# Side-chain swaps in a minibinder against a CZB domain

A helix-borne phenylalanine, with a tyrosine one turn away, marks the site studied here on a CZB domain-containing protein from Sulfurimonas sp. Nonpolar residues on a second helix extend this patch, and lysines and glutamates line its rim.

Target sequence: MATSMKVELALFKTDAYSSIFELKESYVYNDHTSCNIGKWYISEGAEYFGHTNAYKNIGEIHKKIHSSITGNLYFIKNDLAFKSENIDSIVQNFKEMEDAADNMFKQLDNIVKEF

Starting minibinder, 72 residues: NRFKDALARAKSFDKEGLPAMYFLLIAAVIKIMLESEDKDEDENKFIIKEMKDYAKKYPDSSIKAVLEAIEQ

Predicted complex (target, then binder):
């Protein structure tokens, strides 16, 4: 269960990078509650792991992963993604996403230890 | 083509320490595995070349293992 959420997180990152560099939309820009991780969080995640500190942390971290890259959709839709003045913002968005994702991988590991 | 442009853009992110190239190559492999009948032979050769170049730059990455799996 937690291992499949790690796979979902890796696929999220794959789609986030593919989206901006191929200039295409992706599910990563949808609300965090609508993706497979968000669905797991309110269902099996809550049922089996809702008592853990790692579970409590995962909710905010997952939301942060989505929110960190939301600005990339604006760049794609407005043909701004690789204008020189916007490159630093895209880099910063991915740095924030990567930091939050690293934390989430750690919490998913911890959730198994606390089970 | 569009994927070549994406890879060129992503290469500039290597110096920022972001795994942009890695994940673009993973995305391409996923497409190759899922779209077997629509594959562009020249695009596949280009992707294989870029994976080989990436594995040389970053020998500790998982790209070498992925490349070997594709070339079986």
């Amino acid at each position: 269960m937690a291992t499949s959420m790690k796979v979902e997180l890796a696929l999220f990152k794959t789609d986030a990078y593919s989206s901006i560099f191929e200039l295409k939309e992706s599910y990563v820009y949808n609300d965090h509650t609508s993706c497979n991780i968000g669905k797991w969080y309110i269902s099996e995640g809550a049922e089996y792991f809702g008592h853990t500190n790692a579970y409590k942390n995962i909710g905010e971290i997952h939301k942060k992963i989505h929110s960190s890259i939301t600005g990339n959709l604006y760049f794609i839709k407005n043909d701004l993604a690789f204008k020189s003045e916007n490159i630093d913002s895209i880099v910063q968005n991915f740095k924030e996403m990567e930091d939050a994702a690293d934390n989430m991988f750690k919490q998913l590991d911890n959730i198994v230890k606390e089970f | 083509n569009r994927f070549k442009d994406a890879l060129a853009r992503a290469k500039s992110f290597d110096k920022e320490g972001l795994p942009a190239m890695y994940f673009l190559l993973i995305a391409a492999v996923i497409k190759i595995m899922l779209e077997s009948e629509d594959k562009d032979e020249d695009e596949n050769k280009f992707i294989i070349k870029e994976m080989k170049d990436y594995a040389k730059k970053y020998p500790d990455s998982s790209i070498k293992a992925v490349l070997e799996a594709i070339e079986q």

Any statement about binding here rests on computed structures and interface assessments, not on experiments. Each trial was made from, and compared with, the best design up to that point, called the parent sequence.

## A6W

Binder Ala6, in helix 1, lay against target Phe21 and Glu22. Swapping it for tryptophan weakened the modelled interaction. The variant could not be placed reliably on the target, perhaps because an indole ring did not fit where a methyl group had sat.

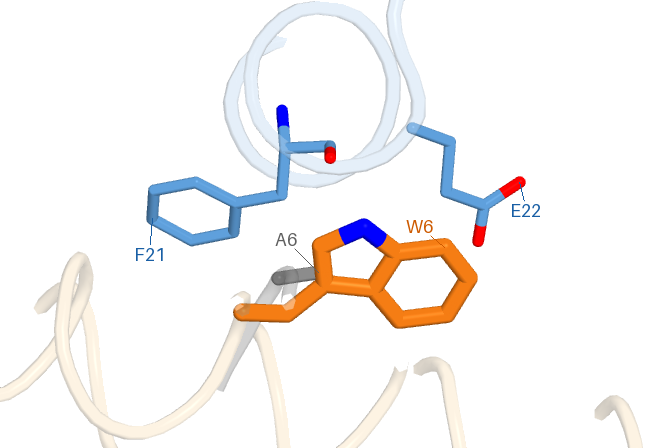
A6W beside target Phe21 and Glu22, with the old side chain gray, the new one orange and target residues blue. In every panel, a dashed line is a polar contact in that particular model; the text goes by what most predictions agree on, which may be fewer bonds.

## A6F

The same alanine, next to target Phe21 and Glu22, became phenylalanine. This swap was expected to hurt badly, and the binder's position was again uncertain. Both aromatic results suggested a cramped space, although size alone did not explain why the smaller ring fared worse.

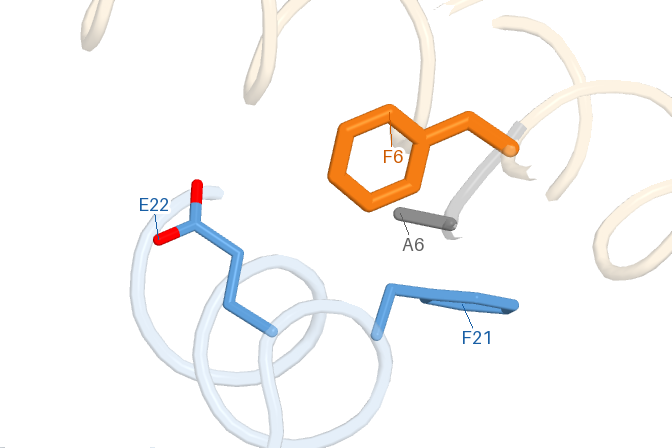
A6F with target Phe21 and Glu22.

## E16R and L18V

Binder Glu16, in helix 1, touched target Val91 and formed a salt bridge with Lys95. Binder Leu18, in the following loop, contacted target Val91, Phe94 and Lys95. With both swapped, the modelled interaction was essentially unchanged, and the parent sequence was retained.

Arg16 stayed against Val91, paired with target Asp88 and made a backbone hydrogen bond to Lys95. Val18 kept Phe94 and Lys95 but lost Val91, while binder Phe13 gained target Ile87. One salt bridge had replaced another, and the gains and losses may have cancelled.

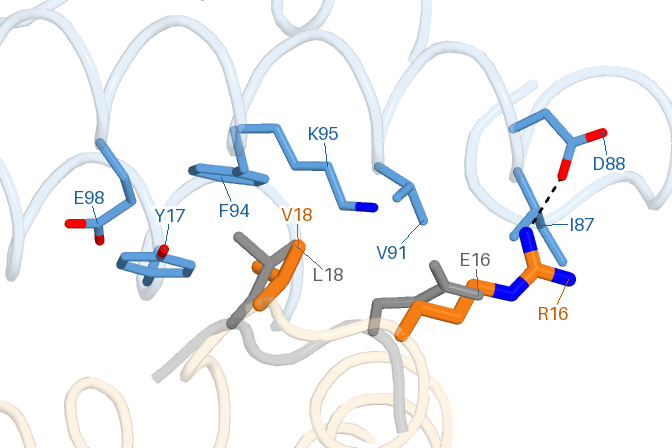
E16R and L18V near target Asp88, Val91, Phe94 and Lys95.

## F3Y and P19Y

Binder Phe3, in helix 1, only grazed target Glu22, whereas Pro19, at the start of helix 2, rested on target Tyr17 and Glu98. Tyrosine at both positions made the modelled interaction much weaker, with no dependable binding geometry. A large ring at position 19 may have crowded Tyr17, but the two swaps could not be separated.

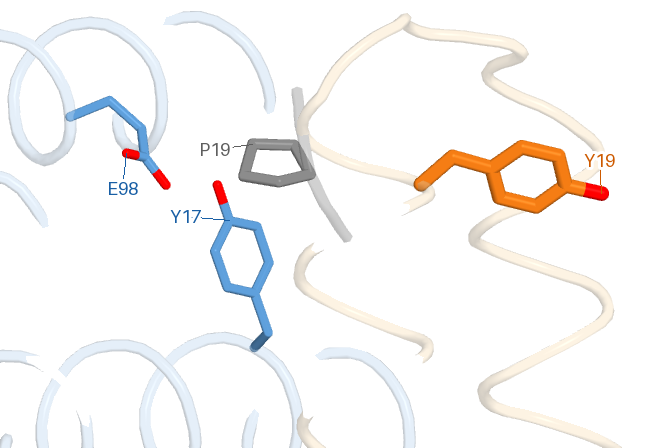
P19Y overlaid on the parent's pose, with target Tyr17 and Glu98.

## F3S

Binder Phe3, with its marginal contact to target Glu22, was next changed alone to serine. The swap was expected to hurt, and the resulting complex was poorly defined. So faint a contact did not explain the loss; the ring may have supported the binder's own fold.

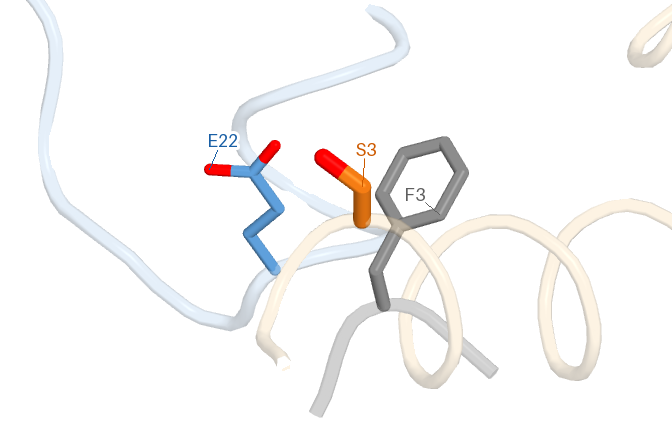
F3S beside target Glu22.

## A10D

Binder Ala10, in helix 1, sat against the ring of target Phe21. With aspartate there, the modelled interaction weakened sharply and no trustworthy arrangement emerged. Burying a carboxylate against a nonpolar ring strips it of water without supplying a partner, a likely cost at a position that may also have had little spare room.

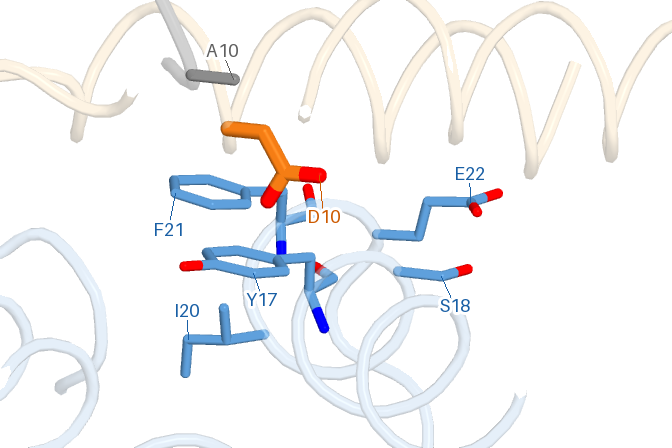
A10D overlaid on the parent's pose, near target Tyr17, Phe21 and Glu22.

## A10E and L24M

These swaps replaced binder Ala10, which touched target Phe21, and Leu24 in helix 2, which touched target Ser18 and Phe21. Together they were expected to hurt greatly, leaving the binder's placement unresolved. Glutamate plausibly repeated the problem of aspartate, though the more flexible methionine may have contributed.

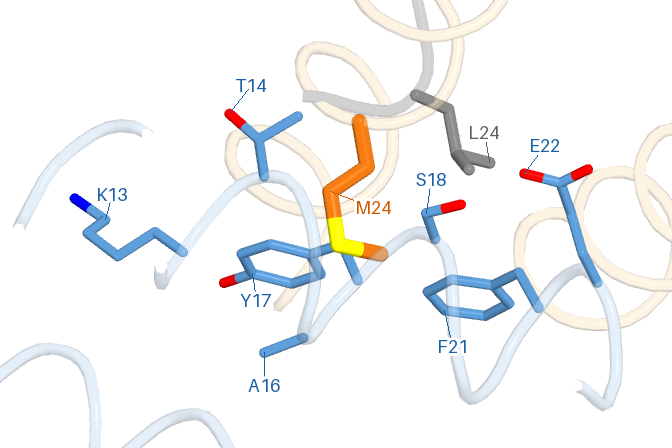
L24M overlaid on the parent's pose, near target Ser18, Phe21 and Glu22.

## P19N and K31Q

Binder Pro19 contacted target Tyr17 and Glu98, while Lys31, farther along helix 2, had no consistent partner on the target. The modelled interaction got weaker after the double swap, and the new contacts could not be assigned. Polar asparagine may have been a poor substitute for a rigid, nonpolar ring against tyrosine, but it was not tested alone.

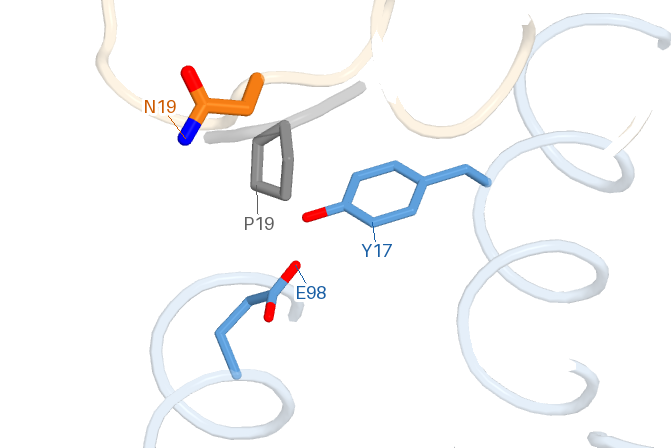
P19N with target Tyr17 and Glu98.

## F13Y and I26M

Binder Phe13, in helix 1, nestled among target Phe21, Ile90 and Val91, and Ile26, in helix 2, met target Thr14. Swapping both produced a far weaker modelled interaction without a settled orientation. Tyrosine's hydroxyl may have lacked a hydrogen-bond partner in that hydrophobic patch, although an effect of the methionine could not be excluded.

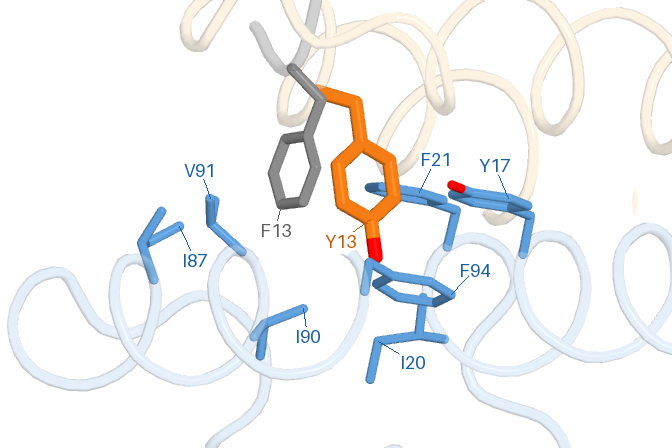
F13Y overlaid on the parent's pose, among target Phe21, Ile90, Val91 and Phe94.

## P19A and L24I

Both swaps fell in binder helix 2, where Pro19 met target Tyr17 and Glu98, and Leu24 met target Ser18 and Phe21. The pair was expected to hurt considerably, and the fit to the target became uncertain. Both replacements were nonpolar, so shape may have mattered: alanine lacks proline's ring, and isoleucine branches closer to the backbone than leucine.

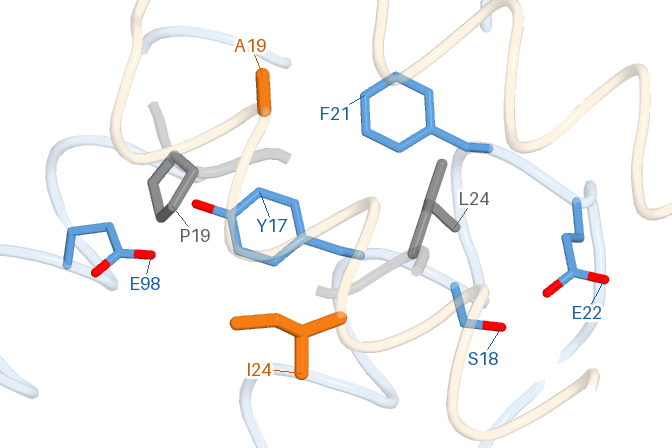
P19A and L24I overlaid on the parent's pose, near target Tyr17, Ser18, Phe21 and Glu98.

## M21A

Binder Met21, in helix 2, made no persistent contact with the target. Shortening it to alanine strengthened the modelled interaction, and this variant became the parent sequence.

Ala21 did not engage the target either, but binder Leu24 now also reached target Glu22. The benefit was probably indirect: alanine favors helices, and removing bulk may have let helix 2 settle differently.

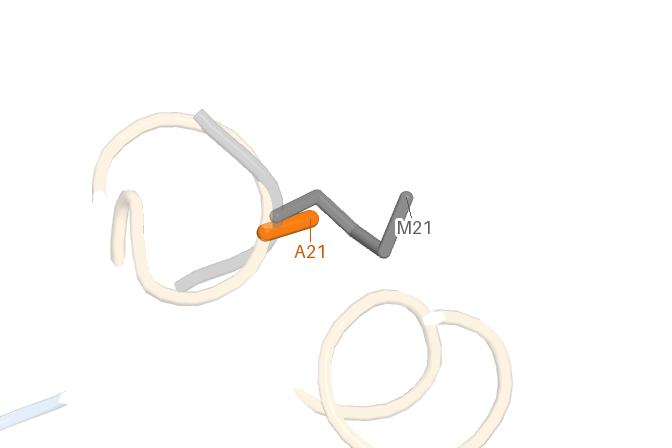
M21A, with no target residue near enough to be drawn.

## F13G and I26V

In the new parent sequence, binder Phe13 contacted target Phe21, Phe82, Ile90 and Val91, while Ile26 only brushed target Thr14. The modelled interaction became much weaker with these swaps, and no reliable complex was obtained. Glycine was the likelier cause, since it removed the ring covering that hydrophobic patch and tends to loosen helices.

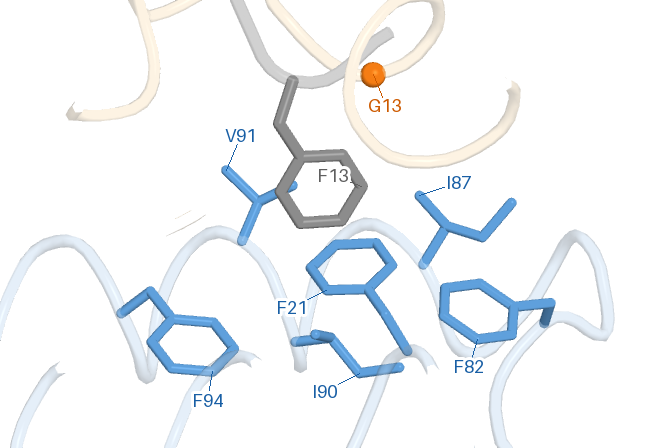
F13G overlaid on the parent's pose, with target Phe21, Phe82, Ile90 and Val91.

## F3M and A10V

Binder Phe3 skimmed target Glu22, and Ala10 faced target Phe21. Methionine and valine in their places were expected to hurt severely, and where the binder sat was unclear. Valine is uncharged but wider than alanine, which fitted a space limit at position 10. However, Phe3 had also proved sensitive on its own.

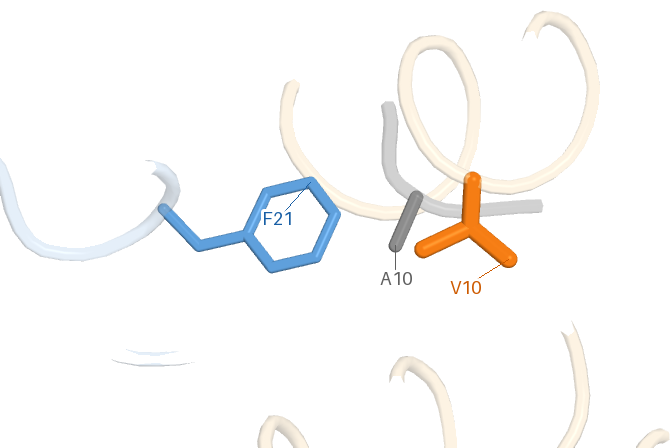
A10V beside target Phe21.

## L24S

Binder Leu24 now spanned target Ser18, Phe21 and Glu22. Serine alone at this position greatly weakened the modelled interaction and left the binding mode undefined. A short, polar side chain probably could not cover Phe21. With the methionine and isoleucine variants, this suggested a need for leucine's shape as well as its nonpolar character.

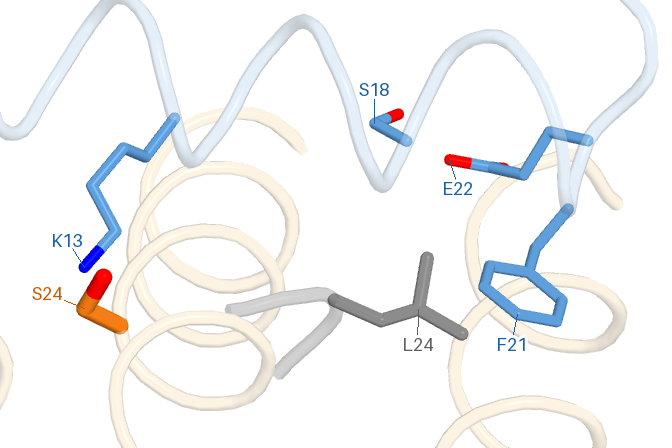
L24S overlaid on the parent's pose, with target Ser18, Phe21 and Glu22.

## S61P and I63A

Binder Ser61 and Ile63 lay near the start of helix 4, and neither held a lasting contact with the target. The two swaps together were expected to help, and both were carried into the parent sequence.

Pro61 and Ala63 also lacked stable target contacts, but binder Ala69 came to rest on target Val7. Proline suits the first turn of a helix, and a smaller residue at position 63 could have shifted that helix. Neither swap could be credited individually.

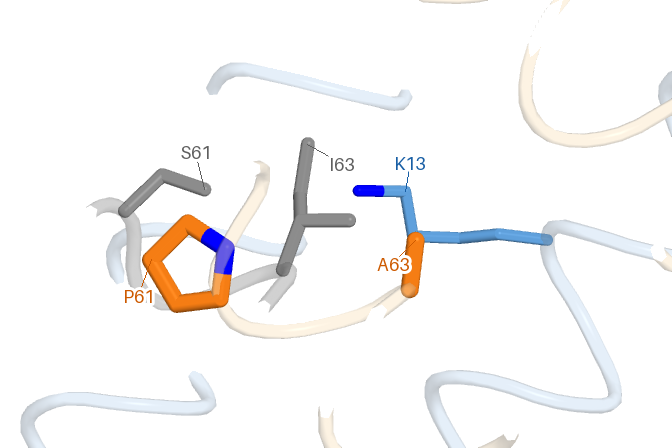
S61P and I63A with target Lys13.

## A6G and L25F

Binder Ala6 rested on target Phe21, while Leu25, in helix 2, had no regular contact with the target. After both swaps the modelled interaction was far weaker, with no credible placement. Glycine may have cost both a methyl contact and helix stability, or Phe25 may have disturbed the binder's internal packing.

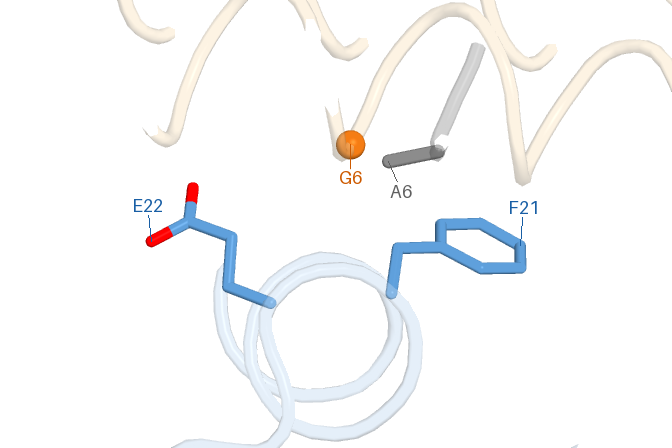
A6G with target Phe21 and Glu22.

## P19M and A27L

Binder Pro19 lay on target Tyr17 and Glu98, and Ala27, also in helix 2, lightly touched target Thr14 and Ser18. This pair was expected to hurt substantially, and its contacts could not be resolved. Leucine may have been too large for the gap between the helices, or the loss of proline's rigid ring may have been responsible.

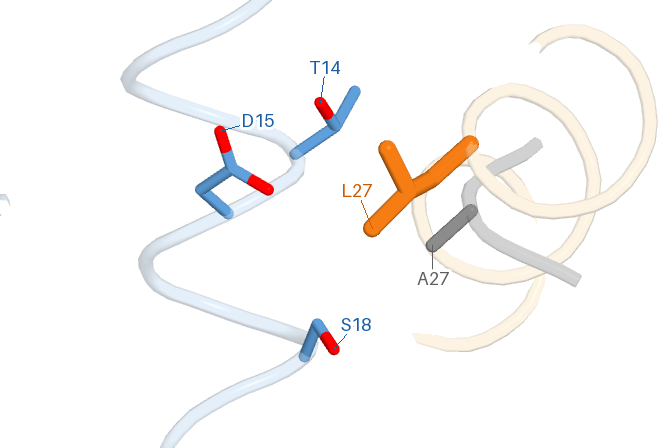
A27L near target Thr14, Asp15 and Ser18.

## V66A and A69L

In binder helix 4, Val66 contacted target Ala10 and Leu11, and Ala69 contacted target Val7. The swaps left the modelled interaction about as strong as before, so neither was kept.

Ala66 only grazed target Ala10, and Leu69 only grazed Val7, but binder Ala65 gained target Lys6 and Val7. This edge of the interface seemed able to trade one contact for another.

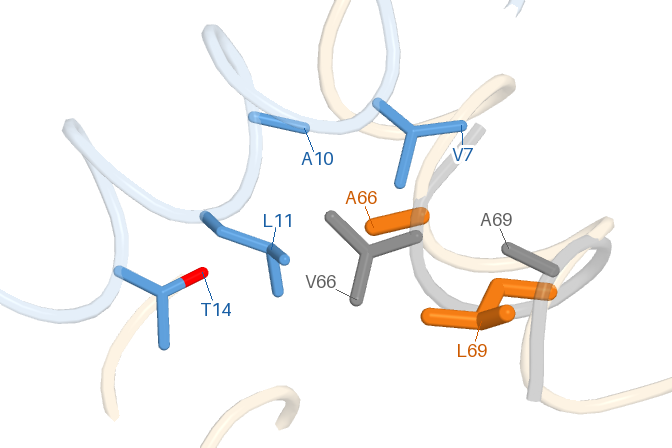
V66A and A69L near target Val7, Ala10 and Leu11.

## R2K and I26V

Binder Arg2, in helix 1, had initially hydrogen-bonded to the backbone of target Glu22 but by now only brushed that residue. Binder Ile26 lay against target Thr14. With both swapped, the modelled interaction got stronger, and the pair was kept.

Lys2 had no stable partner on the target, and Val26 touched Thr14 only lightly, so the contacts did not explain the gain. Valine's tolerance here did support F13G as the cause of the earlier loss.

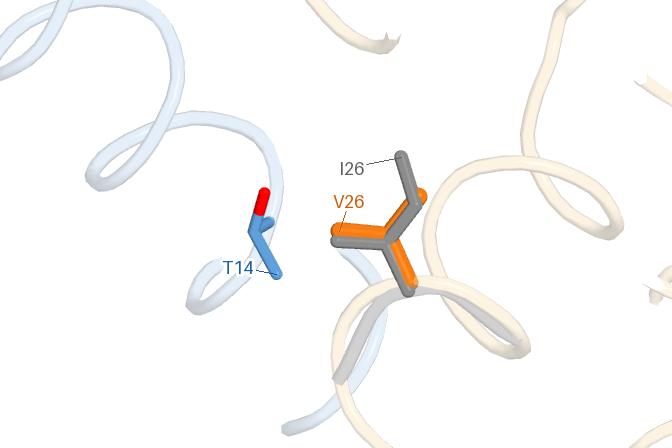
I26V beside target Thr14.

## The resulting design

The best design carried R2K, M21A, I26V, S61P and I63A. Its modelled interaction was far stronger than that of the starting design, and its interface was predicted with confidence.

Final sequence: NKFKDALARAKSFDKEGLPAAYFLLVAAVIKIMLESEDKDEDENKFIIKEMKDYAKKYPDPSAKAVLEAIEQ

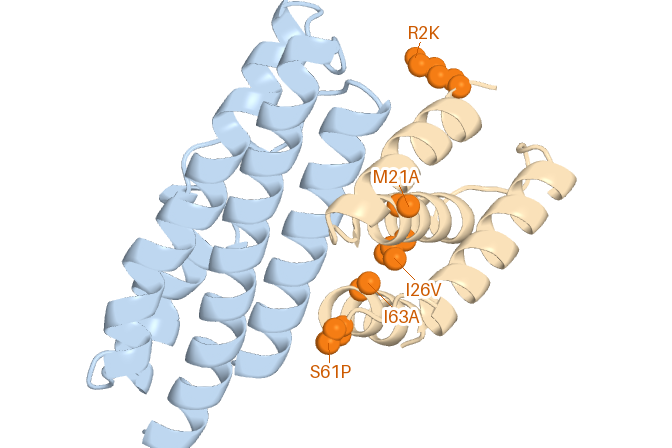
The final complex, with the target pale blue, the binder pale orange and side chains that differ from the start as orange spheres.

## What the predictions favor at this site

The predictions favored a close, mostly nonpolar enclosure of target Phe21. That meant small alanines at binder positions 6 and 10, leucine at 24, and phenylalanine at 13, which also reached target Phe82, Ile90 and Val91. Binder Arg9 and Ala20 completed the enclosure, and Pro19, Ala20 and Phe23 covered target Tyr17. Positions 9, 20 and 23 were never varied, and the preferences for Phe13 and Pro19 rested on paired swaps.

The rim appeared more tolerant. Binder Glu16 and Leu18, against target Val91 and Lys95, could be replaced together by arginine and valine. In helix 4, the nonpolar pair at 66 and 69 accepted other sizes, while Ser62 hydrogen-bonded to target Lys13. Like charges remained close, binder Lys31 to target Lys24 and binder Asp60 to target Glu98, but no trial isolated their cost.

The predictions argued against aromatic bulk at binder position 6, charge or added width at 10, a small polar residue at 24, and replacing Phe3, Phe13 or Pro19. They favored preserving that core and adjusting its surroundings, since every retained swap lay at a position left with little or no direct contact with the target.